# Side chains at a minibinder interface with Q553D3

The target is the protein with UniProt accession Q553D3, and the sequence here may be a single domain of it. Its site is mostly helical and mixes hydrophobic, polar and charged residues. A 94-residue minibinder faces it with four strands.

Target sequence: NRFKSVNELYSTELSYLNSLLILRDFYFIPMEVEARVTKLFKSEEINKVFSNLKSILQISTEITHLLEERLSVSPVKIGDIFVKFAPIFKIYVEYVNNFDKVAPQLKAMTENPQSKKFFSEQRNKSRVATDINSLLIMPVQRCPRYELLLREILKHTQEDHVEFKNIKSAYESIKDINKYINDR

Starting binder sequence: SRVHLMIIVEGDSPEKLEEFAERVIEEARKLAEKLGGKIRVEVLEDGNRLFIVITIKGLTPEEAKEIAERLEELAEELAKKLGLEVTIIEEISK

Modelled complex:
């Protein structure tokens, strides 16, 4: 039903945000510290791995915040959020275009035993079994996932529902953004 | 009522980005103080982009609408003057 599909959008956004926070707190920030303190990493290497992760994290933080507020009020209205954020999702182009460079960069870095140890220790501290590569691909997958989630919500939204127009606009806008991102 | 603004500003000049942020934040703090609102500001820098997140609580609905309109207008005018691109997400809630 519609309620279930809207809740899935929120629950997967929260899960996505948590994964981005793990990347920031257990990898990006500690790597920046090591770059300054021990010189284990160069800033250039860190930037190649993470690209514009901070911007993506901020976008997800805002979407999560708005979804939480909208889910607490009846009737639940979330389509306008995605209409407003669709043009902002163009920021994902930079991340997606950089992603081919990430795995080679990480491989080059982990040839250094101290770097390999660092990644292993941070993964243990995060208590997440998923390796850093599996976390880093999540933004590549998120915008396509938004399209599928919005399509499902639209499917369960009757044409006379107050949100029909906004959900349809959101779906179409995200679909256009995904085409834009794929076209590079 | 509460006002929540996310302002995304983008440009090639760190100095102009800093000027934009300083002037928008200063005006937000002045308006919040004048109206007795509690303000929180967070700034995130990522390359040639700034995110400025402003939350002001403790306002009447009319005050919330007024502050949001004034800050949005200032941000748009200032971005145009400084040659920066700006996008604003605004939410007013109870």
């Amino acid at each position: 039903n519609r309620f279930k599909s809207v809740n899935e959008l929120y629950s997967t956004e929260l899960s996505y945000l948590n994964s981005l926070l793990i990347l920031r707190d257990f990898y990006f920030i500690p790597m920046e510290v090591e770059a300054r303190v021990t010189k284990l990493f160069k800033s250039e290497e860190i930037n190649k791995v993470f690209s514009n992760l901070k911007s993506i994290l901020q976008i997800s933080t805002e979407i999560t915040h708005l979804l939480e507020e909208r889910l607490s009020v009846s009737p639940v209205k979330i389509g306008d959020i995605f209409v407003k954020f669709a043009p902002i999702f163009k920021i994902y182009v930079e991340y997606v275009n950089n992603f081919d460079k990430v795995a080679p960069q990480l491989k080059a870095m982990t040839e250094n035993p101290q770097s390999k140890k660092f990644f292993s220790e941070q993964r243990n501290k995060s208590r997440v079994a998923t390796d850093i590569n599996s976390l880093l691909i999540m933004p590549v997958q998120r915008c396509p996932r938004y399209e599928l989630l919005l399509r499902e919500i639209l499917k369960h939204t009757q044409e006379d529902h107050v949100e029909f127009k906004n959900i349809k606009s959101a779906y179409e806008s995200i679909k256009d953004i995904n085409k834009y991102i794929n076209d590079r | 009522s509460r006002v929540h603004l996310m302002i995304i500003v983008e440009g090639d000049s760190p100095e102009k980005l800093e000027e934009f942020a300083e002037r928008v934040i200063e005006e937000a703090r002045k308006l919040a103080e004048k109206l007795g609102g509690k303000i929180r500001v967070e700034v995130l820098e990522d390359g040639n982009r700034l995110f400025i997140v402003i939350t002001i609580k403790g306002l009447t609905p009319e005050e919330a609408k007024e502050i949001a309109e004034r800050l949005e207008e200032l941000a748009e005018e200032l971005a145009k003057k400084l040659g920066l691109e700006v996008t604003i997400i605004e939410e007013i809630s109870k």

Every structure and binding effect described here is computed, not measured. Each trial changes the current lead, the best design so far, and is compared with it.

## The middle of strand 1

Q: What happens with tyrosine in place of Met6, on the binder's first strand?

A: Predicted affinity is lower, so the starting design remains the current lead. Met6 rests against the target's Glu62 and Phe85. The tyrosine variant cannot be placed reliably on the target, leaving no trustworthy contacts to compare.

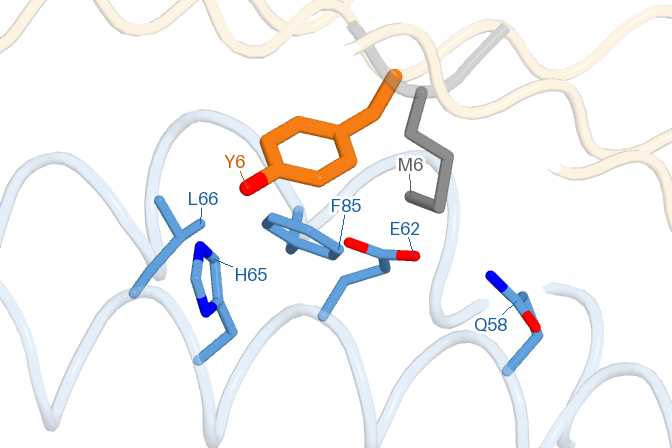
Tyrosine (orange) in place of binder Met6 (gray), with target Gln58, Glu62, His65, Leu66 and Phe85 (blue). Each close-up shows one of several predicted models, with close polar atoms joined by dashes; only those that persist from model to model count as bonds in the text.

Q: How does phenylalanine in place of Met6 fare?

A: It is predicted to improve binding and is carried forward. The ring keeps methionine's contacts with target Glu62 and Phe85 and also reaches Gln58, probably filling the space better. Tyrosine differs only by a hydroxyl, which suggests that this group's polarity or extra length is what the site resists.

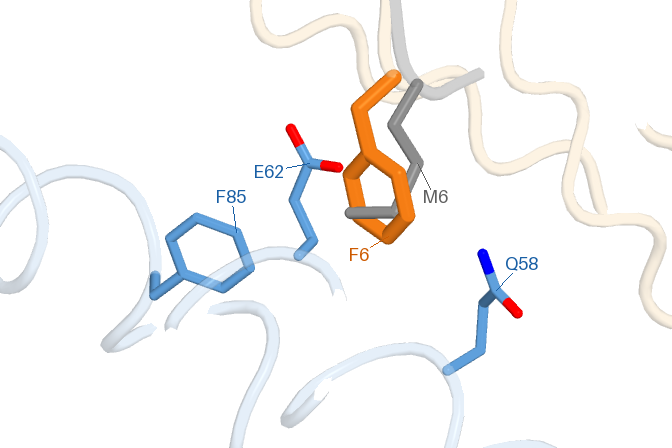
Phenylalanine in place of binder Met6, with target Gln58, Glu62 and Phe85.

## Along strand 4

Q: What is the effect of valine in place of Glu91, on the binder's fourth strand?

A: The variant scores slightly below the current lead, and Glu91 stays. Glutamate touches target Leu66 and forms a salt bridge with Arg70, though it lies near the like-charged Glu69. Valine retains only Leu66, while binder His4 shifts its hydrogen bond from target Glu62 to Glu69. Relief from repulsion may partly offset the lost salt bridge.

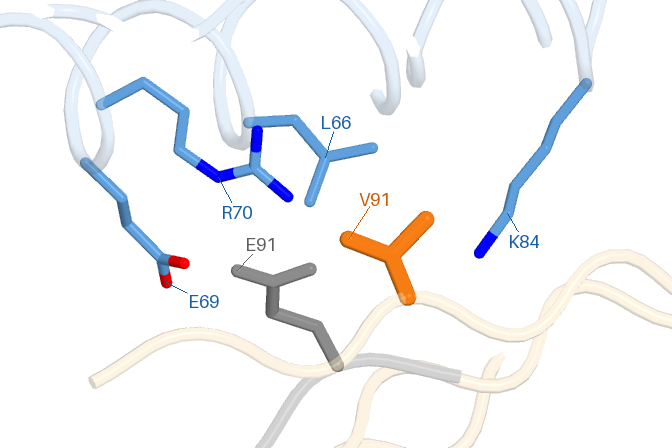
Valine in place of binder Glu91, with target Leu66, Glu69, Arg70 and Lys84.

Q: On the same strand, what does leucine in place of Thr87 do?

A: Predicted affinity is about the same, and the change is not kept. Threonine lies against target Ile88, and leucine extends to Pro87 as well. Elsewhere, binder His4 and Leu44 lose their packing against target Glu62 and Lys54, respectively, which may cancel the gain.

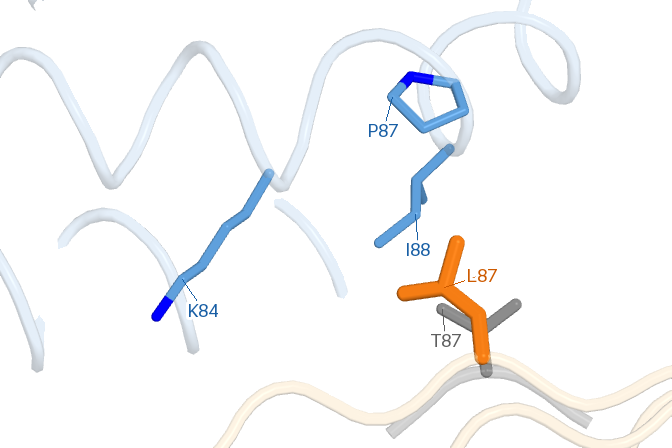
Leucine in place of binder Thr87, with target Lys84, Pro87 and Ile88.

Q: And histidine in place of Thr87?

A: Predicted affinity increases, making this variant the current lead. Like threonine, histidine touches target Ile88, and binder Leu44 again parts from target Lys54. A flat, partly polar ring might suit this spot, but the contacts do not explain the gain.

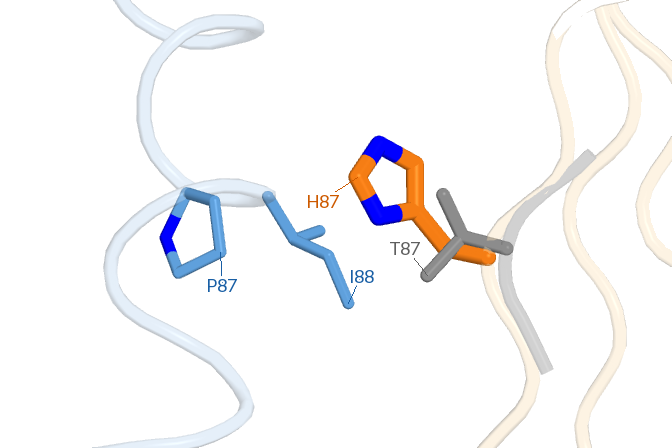
Histidine in place of binder Thr87, with target Pro87 and Ile88.

## Strand 1 at position 4

Q: What follows from glutamine in place of the binder's His4?

A: The predicted effect is strongly negative, and histidine stays. His4 hydrogen-bonds to target Glu62 and nestles against both Glu62 and His65. Glutamine can also donate hydrogen bonds, yet the variant has no dependable modelled arrangement on the target.

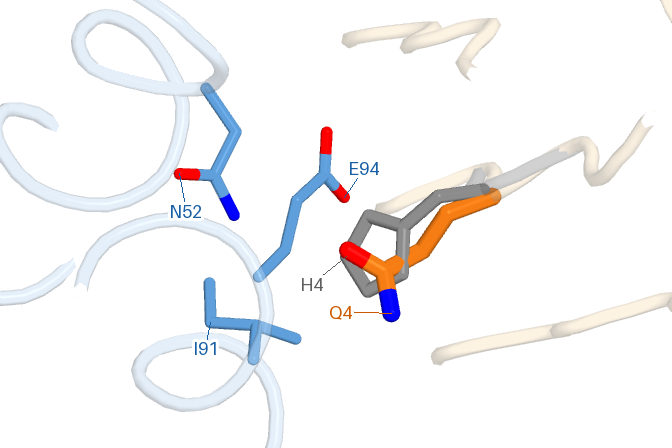
Glutamine in place of binder His4, with the previous binder overlaid on the new pose and target Asn52, Ile91 and Glu94 drawn.

Q: What about asparagine in place of His4?

A: Predicted affinity is far lower, so the current lead stands. With this shorter amide, the binder's placement is again too uncertain to interpret. A neutral amide seems a poor substitute for histidine beside target Glu62 and His65.

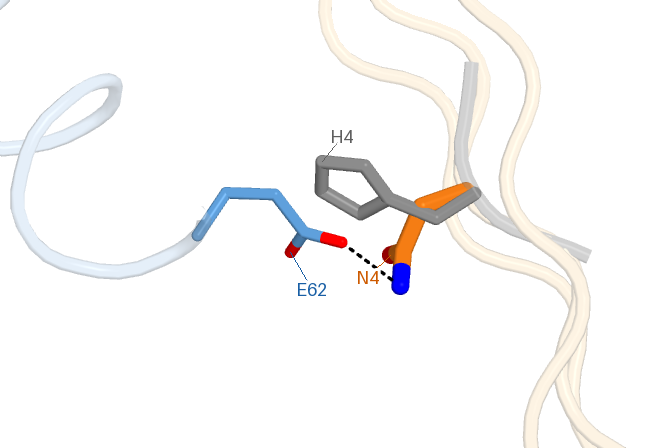
Asparagine in place of binder His4, with the previous binder overlaid on the new pose and target Glu62 drawn.

Q: How does arginine in place of His4 compare?

A: It scores above the current lead and is kept. Histidine's hydrogen bond to target Glu62 gives way to a salt bridge, and arginine both touches and hydrogen-bonds to target His65. Charge could account for the whole series: arginine is positive, histidine can become so near an acid, and the amides are neutral.

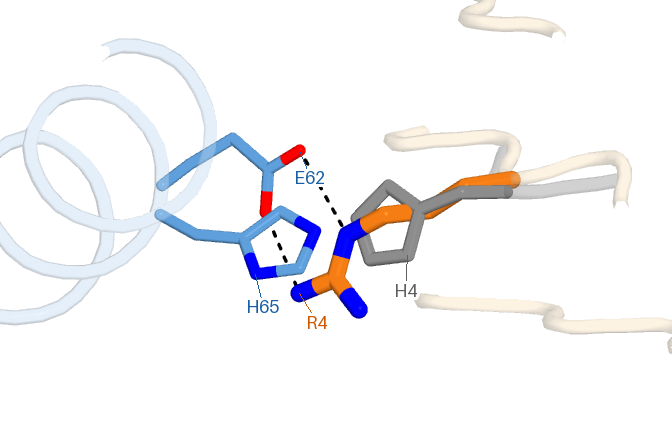
Arginine in place of binder His4, with target Glu62 and His65.

## Where strands 1 and 4 face the target's Ile88

Q: What happens with phenylalanine in place of Ile8, on the binder's first strand?

A: The change is predicted to impair binding and is dropped. Isoleucine meets target Ile88, and phenylalanine adds Ile91. Despite further new contacts elsewhere, binder Arg4, Glu45 and Arg49 lose their hydrogen bonds to target His65, Lys54 and Ser55, respectively. The rigid ring may nudge the binder out of alignment.

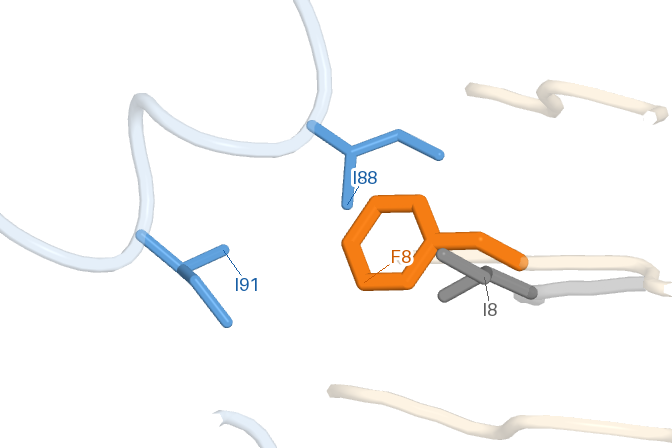
Phenylalanine in place of binder Ile8, with target Ile88 and Ile91.

Q: What does tyrosine in place of Ile89 do on the binder's fourth strand?

A: Predicted affinity decreases sharply, and Ile89 remains. Isoleucine sits against target Lys84, Phe85 and Ile88. Tyrosine trades Ile88 for Leu66 and a hydrogen bond to Arg70. Some contacts form elsewhere, but binder Arg4 and Arg49 lose hydrogen bonds and Phe6 leaves target Gln58, suggesting that the ring's bulk disturbs the wider fit.

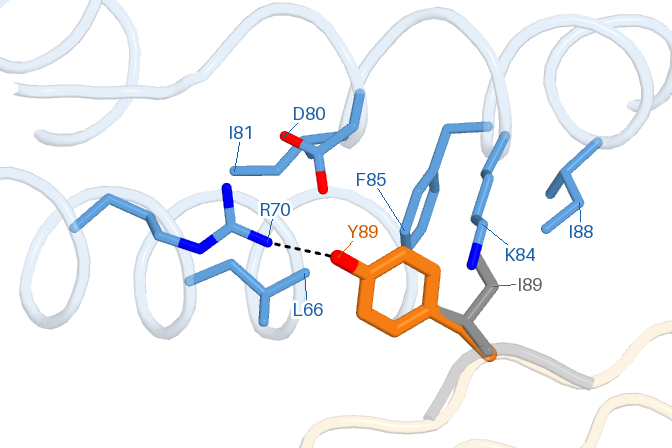
Tyrosine in place of binder Ile89, with target residues including Leu66, Arg70, Lys84, Phe85 and Ile88.

Q: Back on the first strand, how does methionine in place of Ile8 fare?

A: Predicted affinity is slightly higher, and Met8 joins the current lead. Like phenylalanine, it reaches target Ile91 as well as Ile88, but here the surrounding hydrogen bonds survive. Binder Phe6 also picks up target Ile59, and binder His87 picks up target Pro87. Flexibility probably lets methionine reach farther without displacing its neighbours.

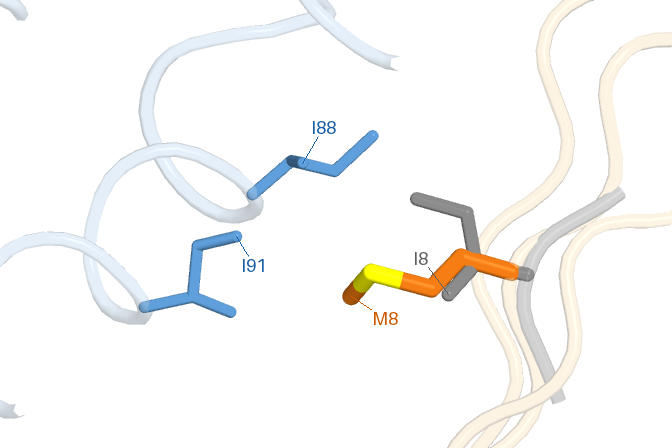
Methionine in place of binder Ile8, with target Ile88 and Ile91.

Q: And methionine in place of Ile89, on the fourth strand?

A: The variant scores about level with the current lead, which keeps Ile89. Methionine retains target Lys84 and Phe85 and exchanges Ile88 for Leu66 and Ile81. Binder Phe6 meanwhile loses target Gln58 and Ile59, so gains and losses appear to balance.

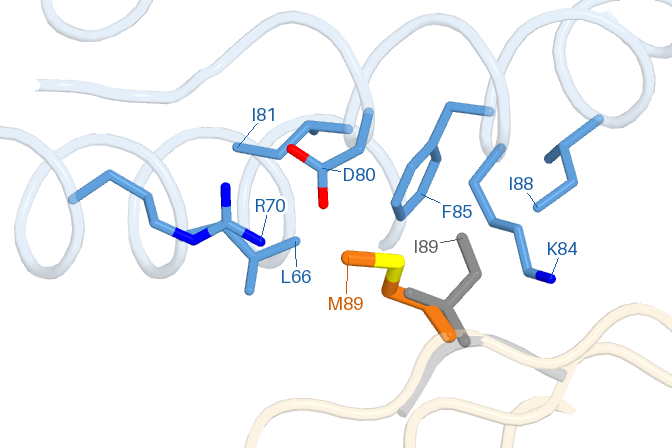
Methionine in place of binder Ile89, with target residues including Leu66, Ile81, Lys84, Phe85 and Ile88.

## Across strands 3 and 1

Q: What is the effect of leucine in place of Arg49, on the binder's third strand?

A: The predicted effect is roughly neutral, and Arg49 stays. Arginine hydrogen-bonds to target Ser55, touches Ile91 and pairs with the charge of Glu94, whereas leucine keeps only Ile91. Packing shifts elsewhere too, and new salt bridges from binder Glu10 and Glu85 to target Lys90 may make up for the losses.

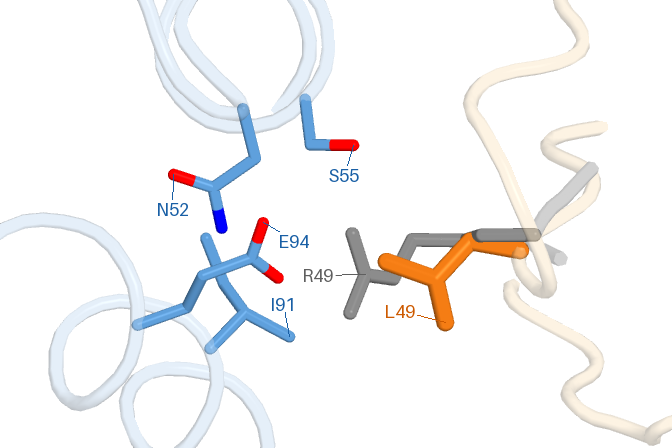
Leucine in place of binder Arg49, with target Asn52, Ser55, Ile91 and Glu94.

Q: What happens with lysine in place of Phe6, on the binder's first strand?

A: It scores far below the current lead and is set aside. Phe6 fits among target Gln58, Ile59, Glu62 and Phe85, while the lysine variant yields no reliable model of the complex. Although Glu62 offers an opposite charge, burying lysine near Ile59 and Phe85 and giving up the ring probably costs much more than that pairing could return.

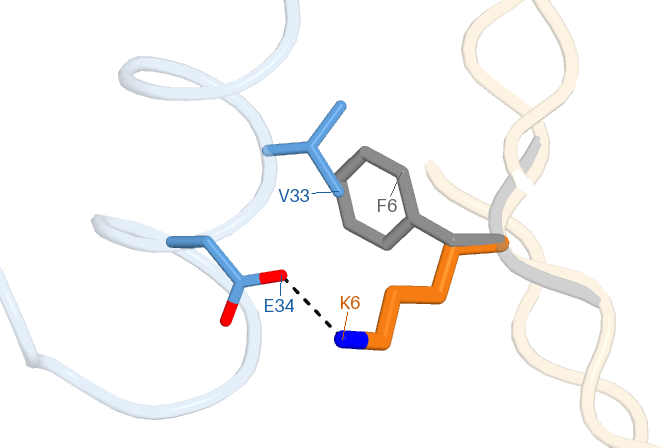
Lysine in place of binder Phe6, with the previous binder overlaid on the new pose and target Val33 and Glu34 drawn.

## The interface as a whole

The best design of the series has arginine in place of His4, phenylalanine in place of Met6, methionine in place of Ile8 and histidine in place of Thr87. Its predicted affinity is far higher than the starting design's, and its interface is modelled with confidence.

Final binder sequence: SRVRLFIMVEGDSPEKLEEFAERVIEEARKLAEKLGGKIRVEVLEDGNRLFIVITIKGLTPEEAKEIAERLEELAEELAKKLGLEVHIIEEISK

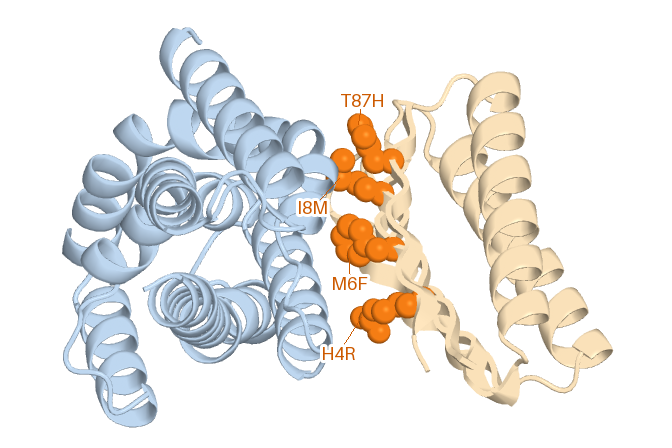
The final complex, with the target pale blue, the binder pale orange and side chains that differ from the start as orange spheres.

The predictions favor an interface built around binder positions 4 and 6: a positive arginine facing target Glu62, and a nonpolar aromatic ring against target Ile59 and Phe85. Around target Ile88, they prefer histidine at binder position 87, isoleucine or methionine at 89 and, slightly, a flexible methionine at 8.

Polar contacts flank this core. Binder Glu91, paired with target Arg70, has a small edge over valine, while position 49 accepts arginine or leucine. Binder Arg2 pairs with target Glu69, and binder Glu45 and Asp46 hydrogen-bond to target Lys54 and Ser55, though no trial tests these binder positions.

The predictions disfavor neutral amides at binder position 4, tyrosine or lysine at 6, phenylalanine at 8 and tyrosine at 89. They tend to favor extra reach when the surrounding hydrogen bonds and packing stay intact.